# Nanobody mutations against a Microvirga DUF465 domain-containing protein

Target, a DUF465 domain-containing protein from Microvirga: MDDTEFHNDKPPGDLKSAQMYSPNTKPLLQSLLSTLADIDFEYEQAKDKISKSSPDLNLKIRVLEKLKAQHQERRTPYIQQLAILQERMISPR

Starting nanobody, numbered sequentially along the chain: QLQLVESGGGLVQAGGSMRLSCAASRNINIAYLGWHRQAPGKQRELVAKINEGSASYADSVKGRFTISRDNTKNTVYLQMNSLKVEDTAVYYCAALVLETYSTYWGQGTQVTVSS

The predicted pose of the binder on its target:
Amino acid sequence: MDDTEFHNDKPPGDLKSAQMYSPNTKPLLQSLLSTLADIDFEYEQAKDKISKSSPDLNLKIRVLEKLKAQHQERRTPYIQQLAILQERMISPR
Amino acid sequence: QLQLVESGGGLVQAGGSMRLSCAASRNINIAYLGWHRQAPGKQRELVAKINEGSASYADSVKGRFTISRDNTKNTVYLQMNSLKVEDTAVYYCAALVLETYSTYWGQGTQVTVSS
């Protein structure tokens, strides 16, 4: 895959499985996966920082619970987009 | 439970080479395998990623680093050549599992490049 990437604007797949001929879907899927991985890495680092902070156990628990909720909210739109894209790639209409 | 076990980090002189390995503890559907790094005081950056035979790299490492995957061993490798002091960082292996859309990370391995 060395030089042809975006020159073909009209996918040929109207007749059958369009997802196999949709050249822009794979880069978008990879970008969403990378972004979701980034979000998860930031969450792991935030958890580690809290675990190493001063030891008020009750405060740590409350902060970790809020962090978990915020993390799930942040992930949700990307998970929804990923599910839609994966379905289109695996089960074209 | 998925665990990622990293190996291969350490101290190397500039111009040298090093190979990092990351092994997954069990066979599951993994959509994303990659290496990230975080230098002191900097944001984490994606270094290299691979899925289904397609690899991509950060501009700062193209031509010097190679990512590869051995699916029979659930292992990803990062071959690092022509190392520079700027490559000094903690390197993290990452795997995104499709069933949960959850990313698992190794604990990181320190790579220190001295001149």

All structures and outcomes described here are predicted by computer, not measured in experiments.

## 1. Tyr101Met + Ser102Tyr + Thr103Leu

Q: How does Tyr101Met + Ser102Tyr + Thr103Leu in CDR3 compare with the starting design?

A: It ranks worse, so the starting design remains the parent, meaning the best design so far. The mutations remove the hydroxyls through which binder Tyr101 and Thr103 hydrogen-bond to target Gln86 and Asp40, respectively. That may matter, but the variant cannot be placed reliably, and no single mutation can be blamed.

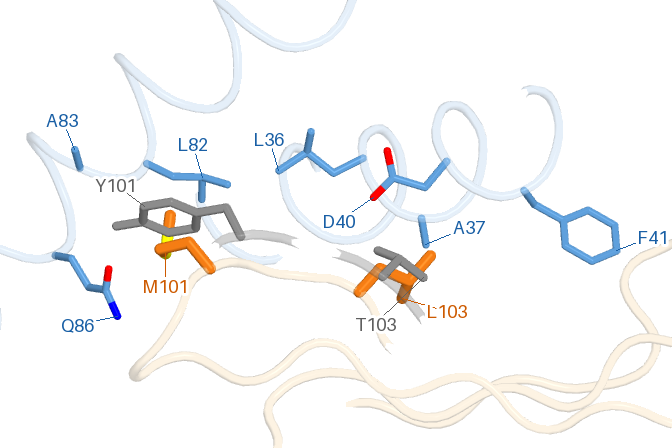
Tyr101Met and Thr103Leu near target Asp40, Phe41, Leu82 and Gln86, with old side chains gray, new ones orange and target residues blue. In every panel, a dashed line is a polar contact in that particular model; the description keeps to bonds found in a majority of the models.

## 2. Lys49Thr

Q: What does Lys49Thr in CDR2 do?

A: The modelled interface deteriorates. Binder Lys49 only grazes target Ser34 in the parent, and the variant has no dependable binding geometry, so the contacts do not explain the loss.

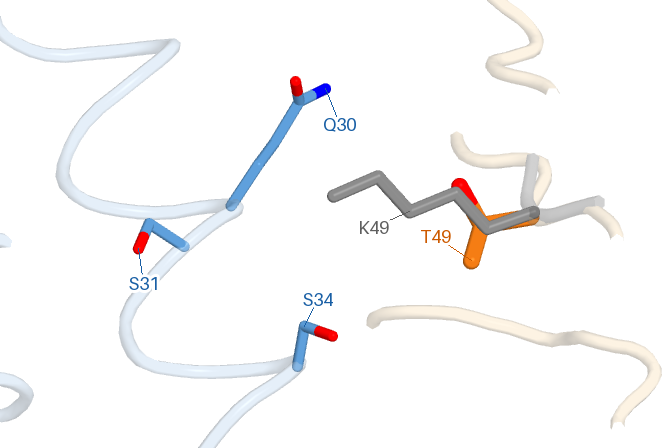
Lys49Thr beside target Gln30, Ser31 and Ser34.

## 3. Ser54Thr + Tyr101Asn + Thr103Arg

Q: How does Ser54Thr + Tyr101Asn + Thr103Arg, spanning CDR2 and CDR3, fare?

A: It brings a predicted loss, and its placement is uncertain. In the parent, Ser54 hardly meets target Gln30, whereas Tyr101 lies against target Ile79 and Leu82, and Thr103 against Ala37 and Asp40. Asparagine may offer too little nonpolar surface, and arginine may be too long despite its suitable charge.

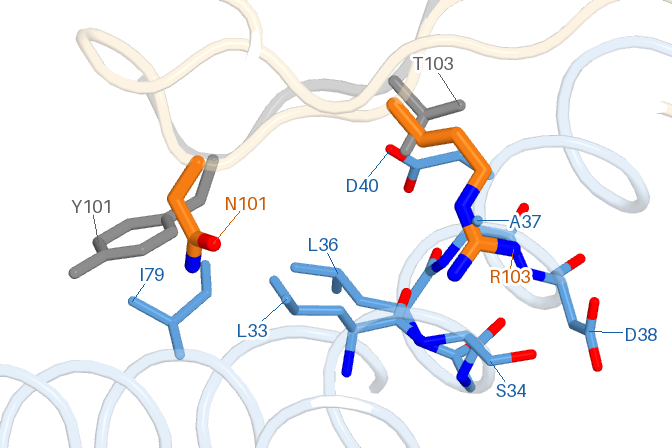
Tyr101Asn and Thr103Arg near target Leu36, Ala37, Asp40 and Ile79.

## 4. Tyr32Val

Q: What follows when Tyr32Val puts a small, branched side chain in CDR1?

A: The variant ranks far better and becomes the parent. Tyr32 rests on target Ser34 and Ala37, while Val32 meets Leu33 and Ala37, and the whole nanobody shifts. In its framework, His36 gains contact with target Phe41, Gln38 hydrogen-bonds to target Asp48, and Arg44 forms a backbone hydrogen bond with target Gln45.

In exchange, binder Arg44 loses its salt bridge to target Asp38 and its contact with Phe41, and binder Thr103 loses its backbone bond to target Asp40. The smaller side chain probably allows a better overall seating against the helix.

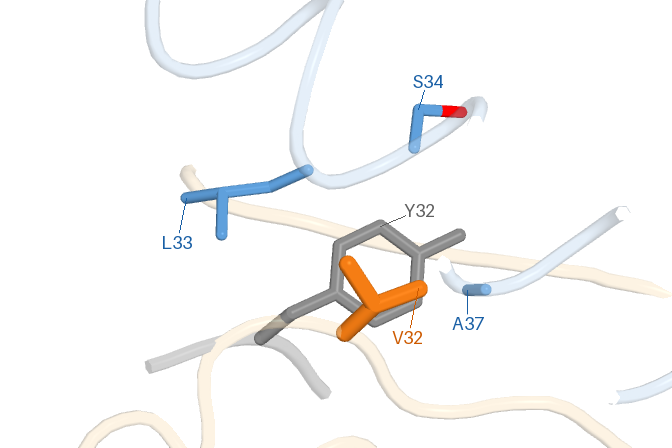
Tyr32Val facing target Leu33, Ser34 and Ala37.

## 5. Tyr101Leu

Q: What is the effect of Tyr101Leu in CDR3?

A: The modelled interface improves, and the mutation is carried forward. Leucine keeps the packing against target Leu36, Ile79 and Leu82 and the backbone hydrogen bond to Arg75. It gives up target Leu33 and Gln86, including the hydrogen bond to the latter. An aliphatic side chain seems to suit this nonpolar patch well enough to make that bond dispensable.

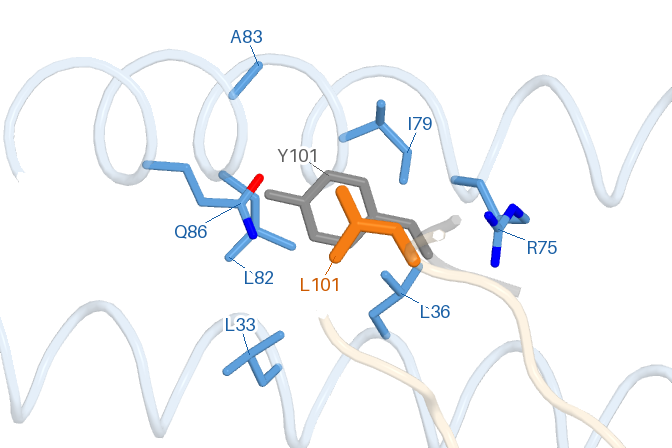
Tyr101Leu among target Leu36, Arg75, Ile79, Leu82 and Gln86.

## 6. Glu52Asp

Q: Does shortening an acidic CDR2 side chain with Glu52Asp matter?

A: The ranking is essentially unchanged, and the parent stays. A hydrogen bond to target Gln30 gives way to packing there and a salt bridge with target Lys26, while binder Asn51 picks up a bond to Gln30. These polar exchanges appear to balance out.

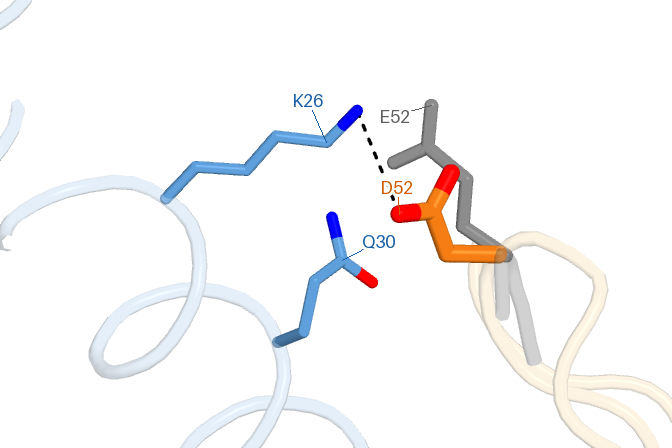
Glu52Asp with target Lys26 and Gln30.

## 7. Asn51Leu + Glu52Asp + Ser56Tyr

Q: Where does the CDR2 combination Asn51Leu + Glu52Asp + Ser56Tyr rank?

A: It ranks worse than the parent. Leu51 settles against target Gln30 and Leu33, Asp52 pairs with target Lys26, and Tyr56 finds no lasting contact. Elsewhere, binder Arg44 replaces Gln38 as the partner of target Asp48, Leu101 leaves target Leu36, and Thr103 leaves target Phe41. The distant losses may outweigh the local additions.

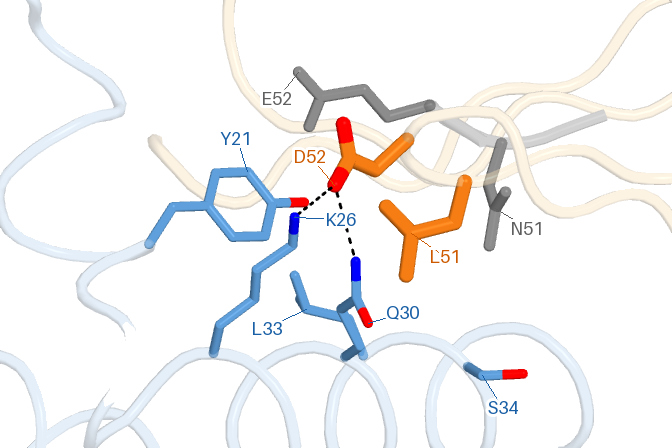
Asn51Leu and Glu52Asp near target Lys26, Gln30 and Leu33.

## 8. Leu101Trp

Q: How does the interface respond to a large ring in CDR3, through Leu101Trp?

A: It holds about level, so Leu101 is retained. Tryptophan preserves the backbone bond to target Arg75 and the packing with Ile79 and Leu82, trading Leu36 for Ala83. Binder Gln43 also loses touch with target Lys49. The patch seems to accept extra bulk without rewarding it.

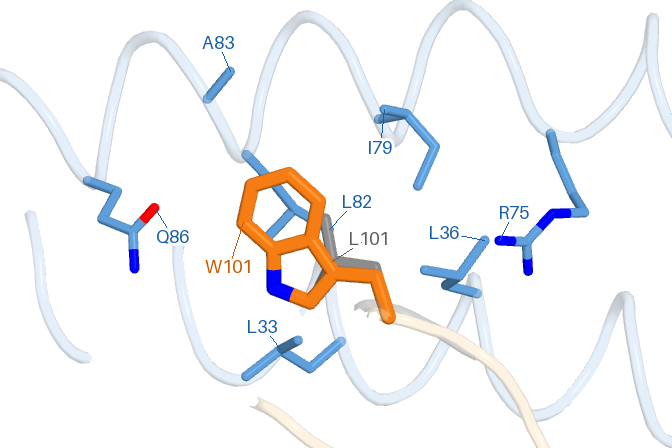
Leu101Trp among target Leu36, Ile79, Leu82 and Ala83.

## 9. Val32Ile

Q: What does one more carbon in CDR1 do, as in Val32Ile?

A: The result is a predicted loss. Isoleucine keeps valine's contacts with target Leu33 and Ala37 and also reaches Ser34, as tyrosine does. Both larger residues rank below valine, which suggests that space here is tight.

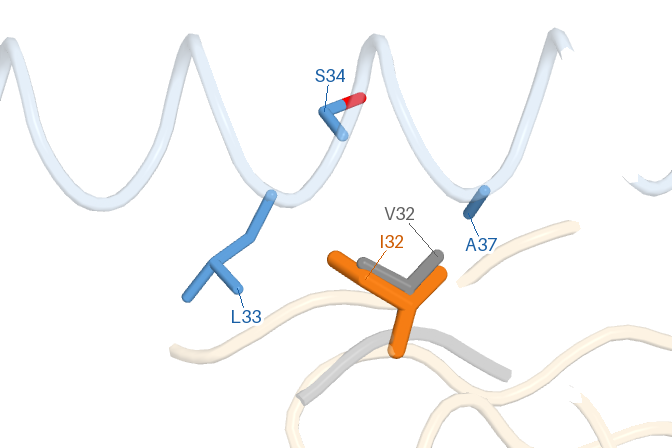
Val32Ile next to target Leu33, Ser34 and Ala37.

## 10. Val32Tyr + Thr100Asn + Leu101Tyr

Q: How does Val32Tyr + Thr100Asn + Leu101Tyr compare with the parent?

A: It ranks far worse. Tyr101 recovers its hydrogen bond to target Gln86 and Asn100 brushes target Arg75, but Tyr32 lacks valine's contact with target Leu33. The nanobody shifts, taking its Lys49, Ala94 and Thr103 off target Phe41. Undoing the earlier favorable mutations is the likely cause, though Asn100's share is unknown.

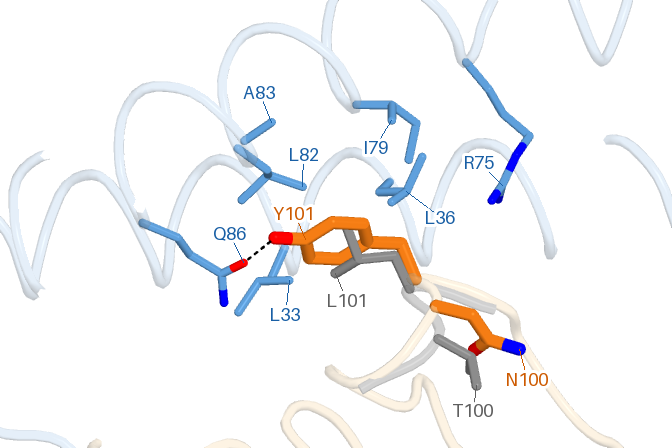
Thr100Asn and Leu101Tyr near target Arg75, Ile79, Leu82 and Gln86.

## 11. Glu52Gln + Ala94Ser + Leu101Ser

Q: What comes of Glu52Gln + Ala94Ser + Leu101Ser in CDR2 and CDR3?

A: The modelled interface deteriorates. Ser101 keeps the backbone bond to target Arg75 but none of leucine's packing, and Ser94 lacks alanine's contact with target Phe41. Binder Leu46 also leaves Phe41 as Arg44 reaches it. Gln52 now rests on target Gln30 and Leu33, and binder Asn51 bonds to Gln30, apparently too little to repay the lost nonpolar contact.

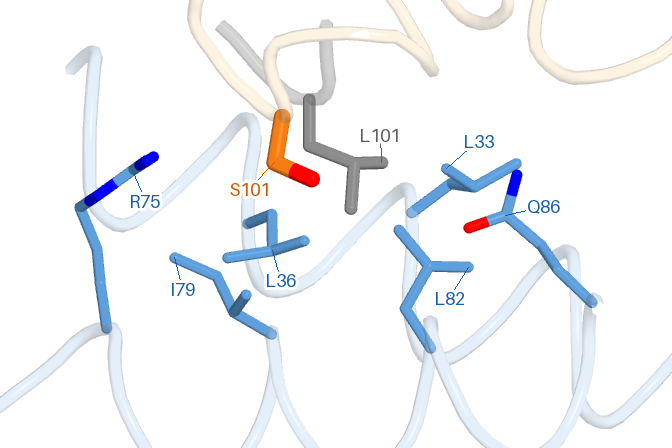
Leu101Ser with target Leu36, Arg75, Ile79 and Leu82.

## 12. Lys49Asn

Q: What happens when Lys49Asn puts a short, neutral side chain in CDR2?

A: There is a large predicted loss. In the current parent, binder Lys49 hydrogen-bonds to target Ser34, forms a salt bridge with Asp38 and lies along Phe41. The variant cannot be docked with confidence, plausibly because asparagine has neither the reach nor the charge for that role.

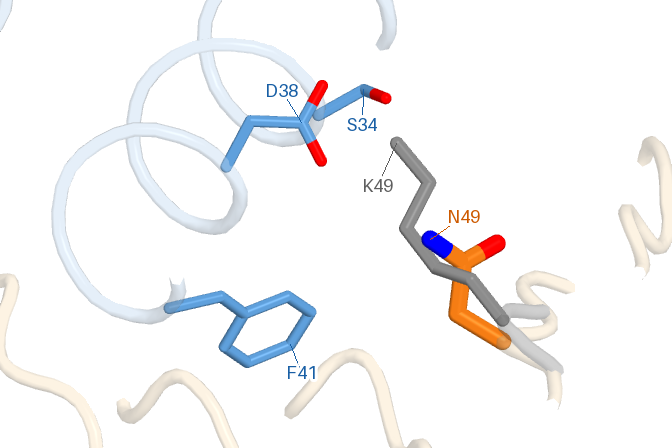
Lys49Asn near target Ser34, Asp38 and Phe41.

## 13. Leu96Gly + Leu98Ile + Ser102Thr

Q: How does Leu96Gly + Leu98Ile + Ser102Thr in CDR3 fare?

A: It ranks far worse, with no trustworthy placement. The parent's Leu96 covers target Leu33, Leu36 and Ala37, its Leu98 also meets target Leu33, and its Ser102 only skims target Asp40. Glycine removes a packing side chain and can loosen the loop, making it the main suspect, but it is not tested alone.

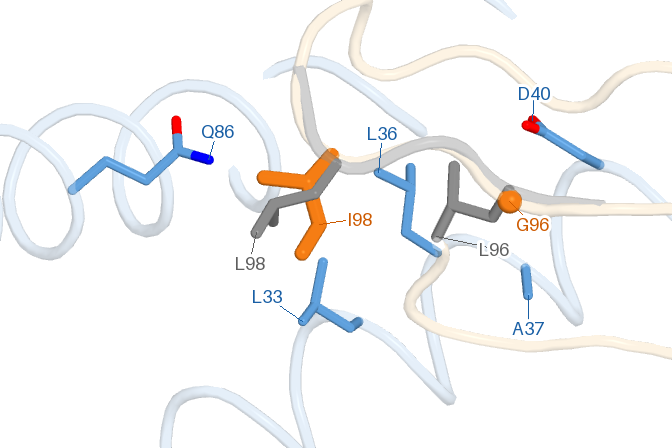
Leu96Gly and Leu98Ile beside target Leu33, Leu36, Ala37 and Gln86.

## 14. Thr103Leu

Q: What does Thr103Leu in CDR3 do on its own?

A: The modelled interface deteriorates sharply. Leucine still touches target Asp40 and Phe41 but cannot supply threonine's hydrogen bond to Asp40, and binder Trp105 comes away from Phe41. Both the hydroxyl and the compact size of threonine probably matter.

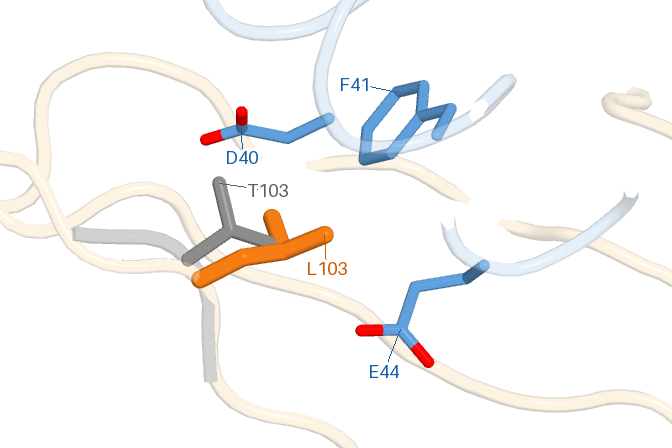
Thr103Leu with target Asp40, Phe41 and Glu44.

## 15. Leu33Ala + Asn51Leu + Val97Ile

Q: What is the outcome of Leu33Ala + Asn51Leu + Val97Ile, one mutation in each CDR?

A: It gives a predicted gain, and all three mutations enter the parent. Leu51 lies against target Gln30, Leu33 and Ser34, where asparagine makes only glancing contact, although binder Leu101 loses target Leu36. Binder positions 33 and 97 have no persistent target contact before or after, so any effect of theirs is presumably indirect. This variant alone cannot assign the credit.

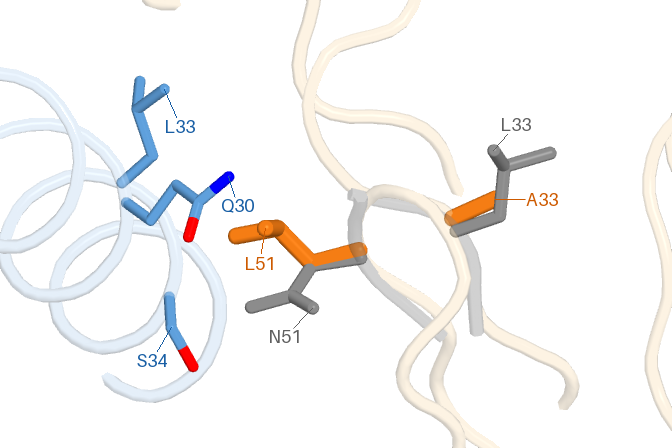
Binder mutations Leu33Ala and Asn51Leu, with target Gln30, Leu33 and Ser34.

## 16. Lys49Phe

Q: How does an aromatic side chain fare in CDR2, with Lys49Phe?

A: The variant ranks far worse and finds no convincing position on the target. A ring could in principle pack with target Phe41, but it cannot reproduce lysine's bonds to target Ser34 and Asp38. Together with the threonine and asparagine results, this suggests a need for a long, positively charged side chain.

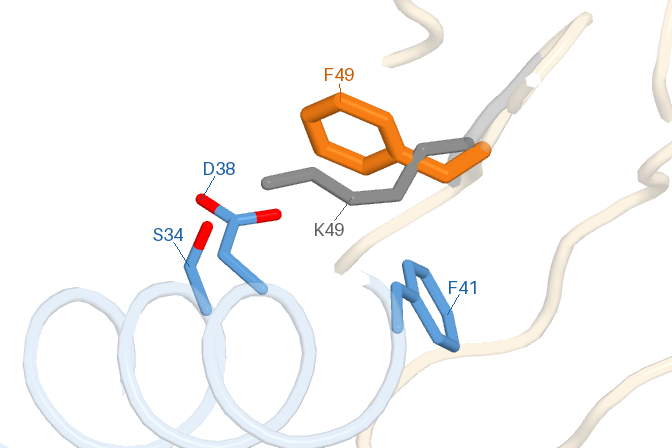
Lys49Phe beside target Ser34, Asp38 and Phe41.

## 17. Leu51Asn

Q: What happens when Leu51Asn restores the original CDR2 residue?

A: The ranking scarcely moves, and the parent keeps Leu51. Asparagine replaces leucine's packing with hydrogen bonds to the side chain and backbone of target Gln30, which binder Glu52 now also leans on. Either chemistry seems to serve, so the gain in variant 15 may owe more to Leu33Ala, Val97Ile or both.

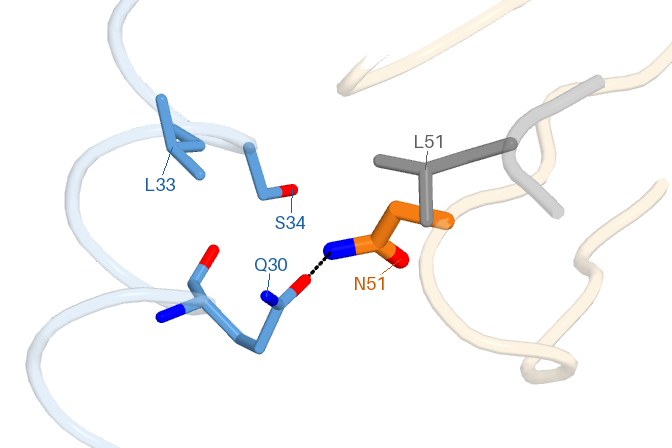
Leu51Asn near target Gln30, Leu33 and Ser34.

## 18. Thr103Asp

Q: What is the effect of Thr103Asp in CDR3?

A: A large predicted loss follows, and the binding geometry becomes uncertain. Binder Thr103 hydrogen-bonds to target Asp40 and nestles against Phe41. Aspartate would put a negative charge beside that acid, probably turning an attraction into a repulsion.

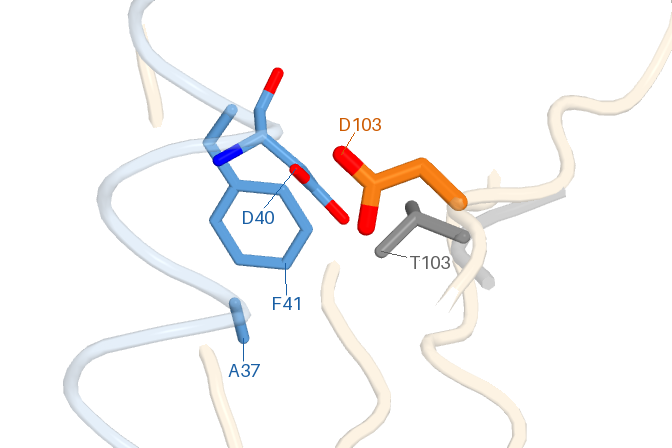
Thr103Asp facing target Ala37, Asp40 and Phe41.

## 19. Ser102Trp

Q: How does Ser102Trp in CDR3 compare with the parent?

A: It ranks about the same and is not adopted. Tryptophan lies against target Arg75, which serine hardly reaches. The position appears to have room for bulk, but the added contact brings no clear predicted benefit.

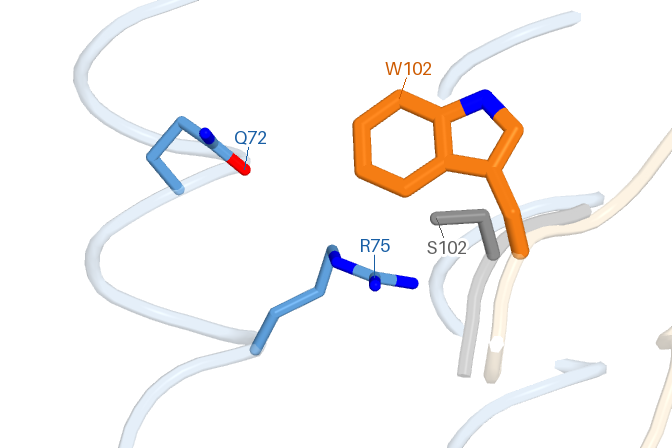
Ser102Trp near target Gln72 and Arg75.

## The final design

The best design is variant 15, which carries Tyr32Val + Leu33Ala + Asn51Leu + Val97Ile + Tyr101Leu. It ranks far better than the start, and its interface is predicted with confidence.

Final sequence: QLQLVESGGGLVQAGGSMRLSCAASRNINIAVAGWHRQAPGKQRELVAKILEGSASYADSVKGRFTISRDNTKNTVYLQMNSLKVEDTAVYYCAALILETLSTYWGQGTQVTVSS

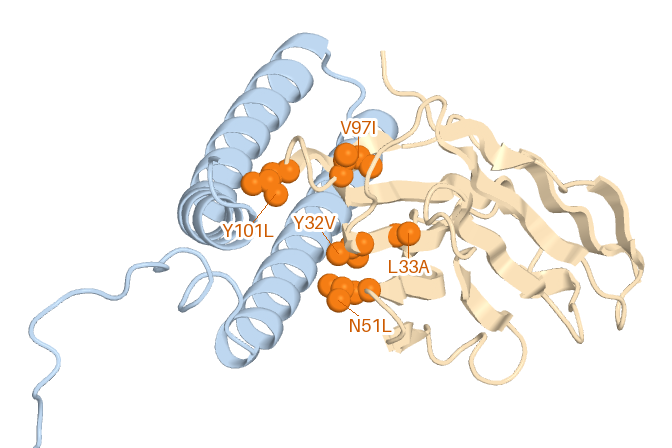
The whole final complex, with the target pale blue, the binder pale orange and side chains that differ from the start as orange spheres.

## What this target wants from a binder

The predictions favor nonpolar cover for the target's helical surface. Binder Val32 and Leu96 meet target Leu33 and Ala37, while binder Ala94 and framework His36, Leu46 and Trp105 surround target Phe41. Binder position 32 does best with compact valine. Position 101 suits leucine or tryptophan against target Ile79 and Leu82, with its backbone bonding to target Arg75.

They also favor keeping the binder's polar anchors: long, positive Lys49 for target Ser34 and Asp38, and small, hydroxyl-bearing Thr103 for target Asp40. Binder positions 51, 52 and 102 are more forgiving of the single mutations tried.

The changes to avoid, by these predictions, are extra bulk at binder position 32, a neutral residue at 49, and leucine or an acid at 103. Stripping the nonpolar side chains from 96 or 101 also looks unfavorable, although that evidence comes only from combined mutations.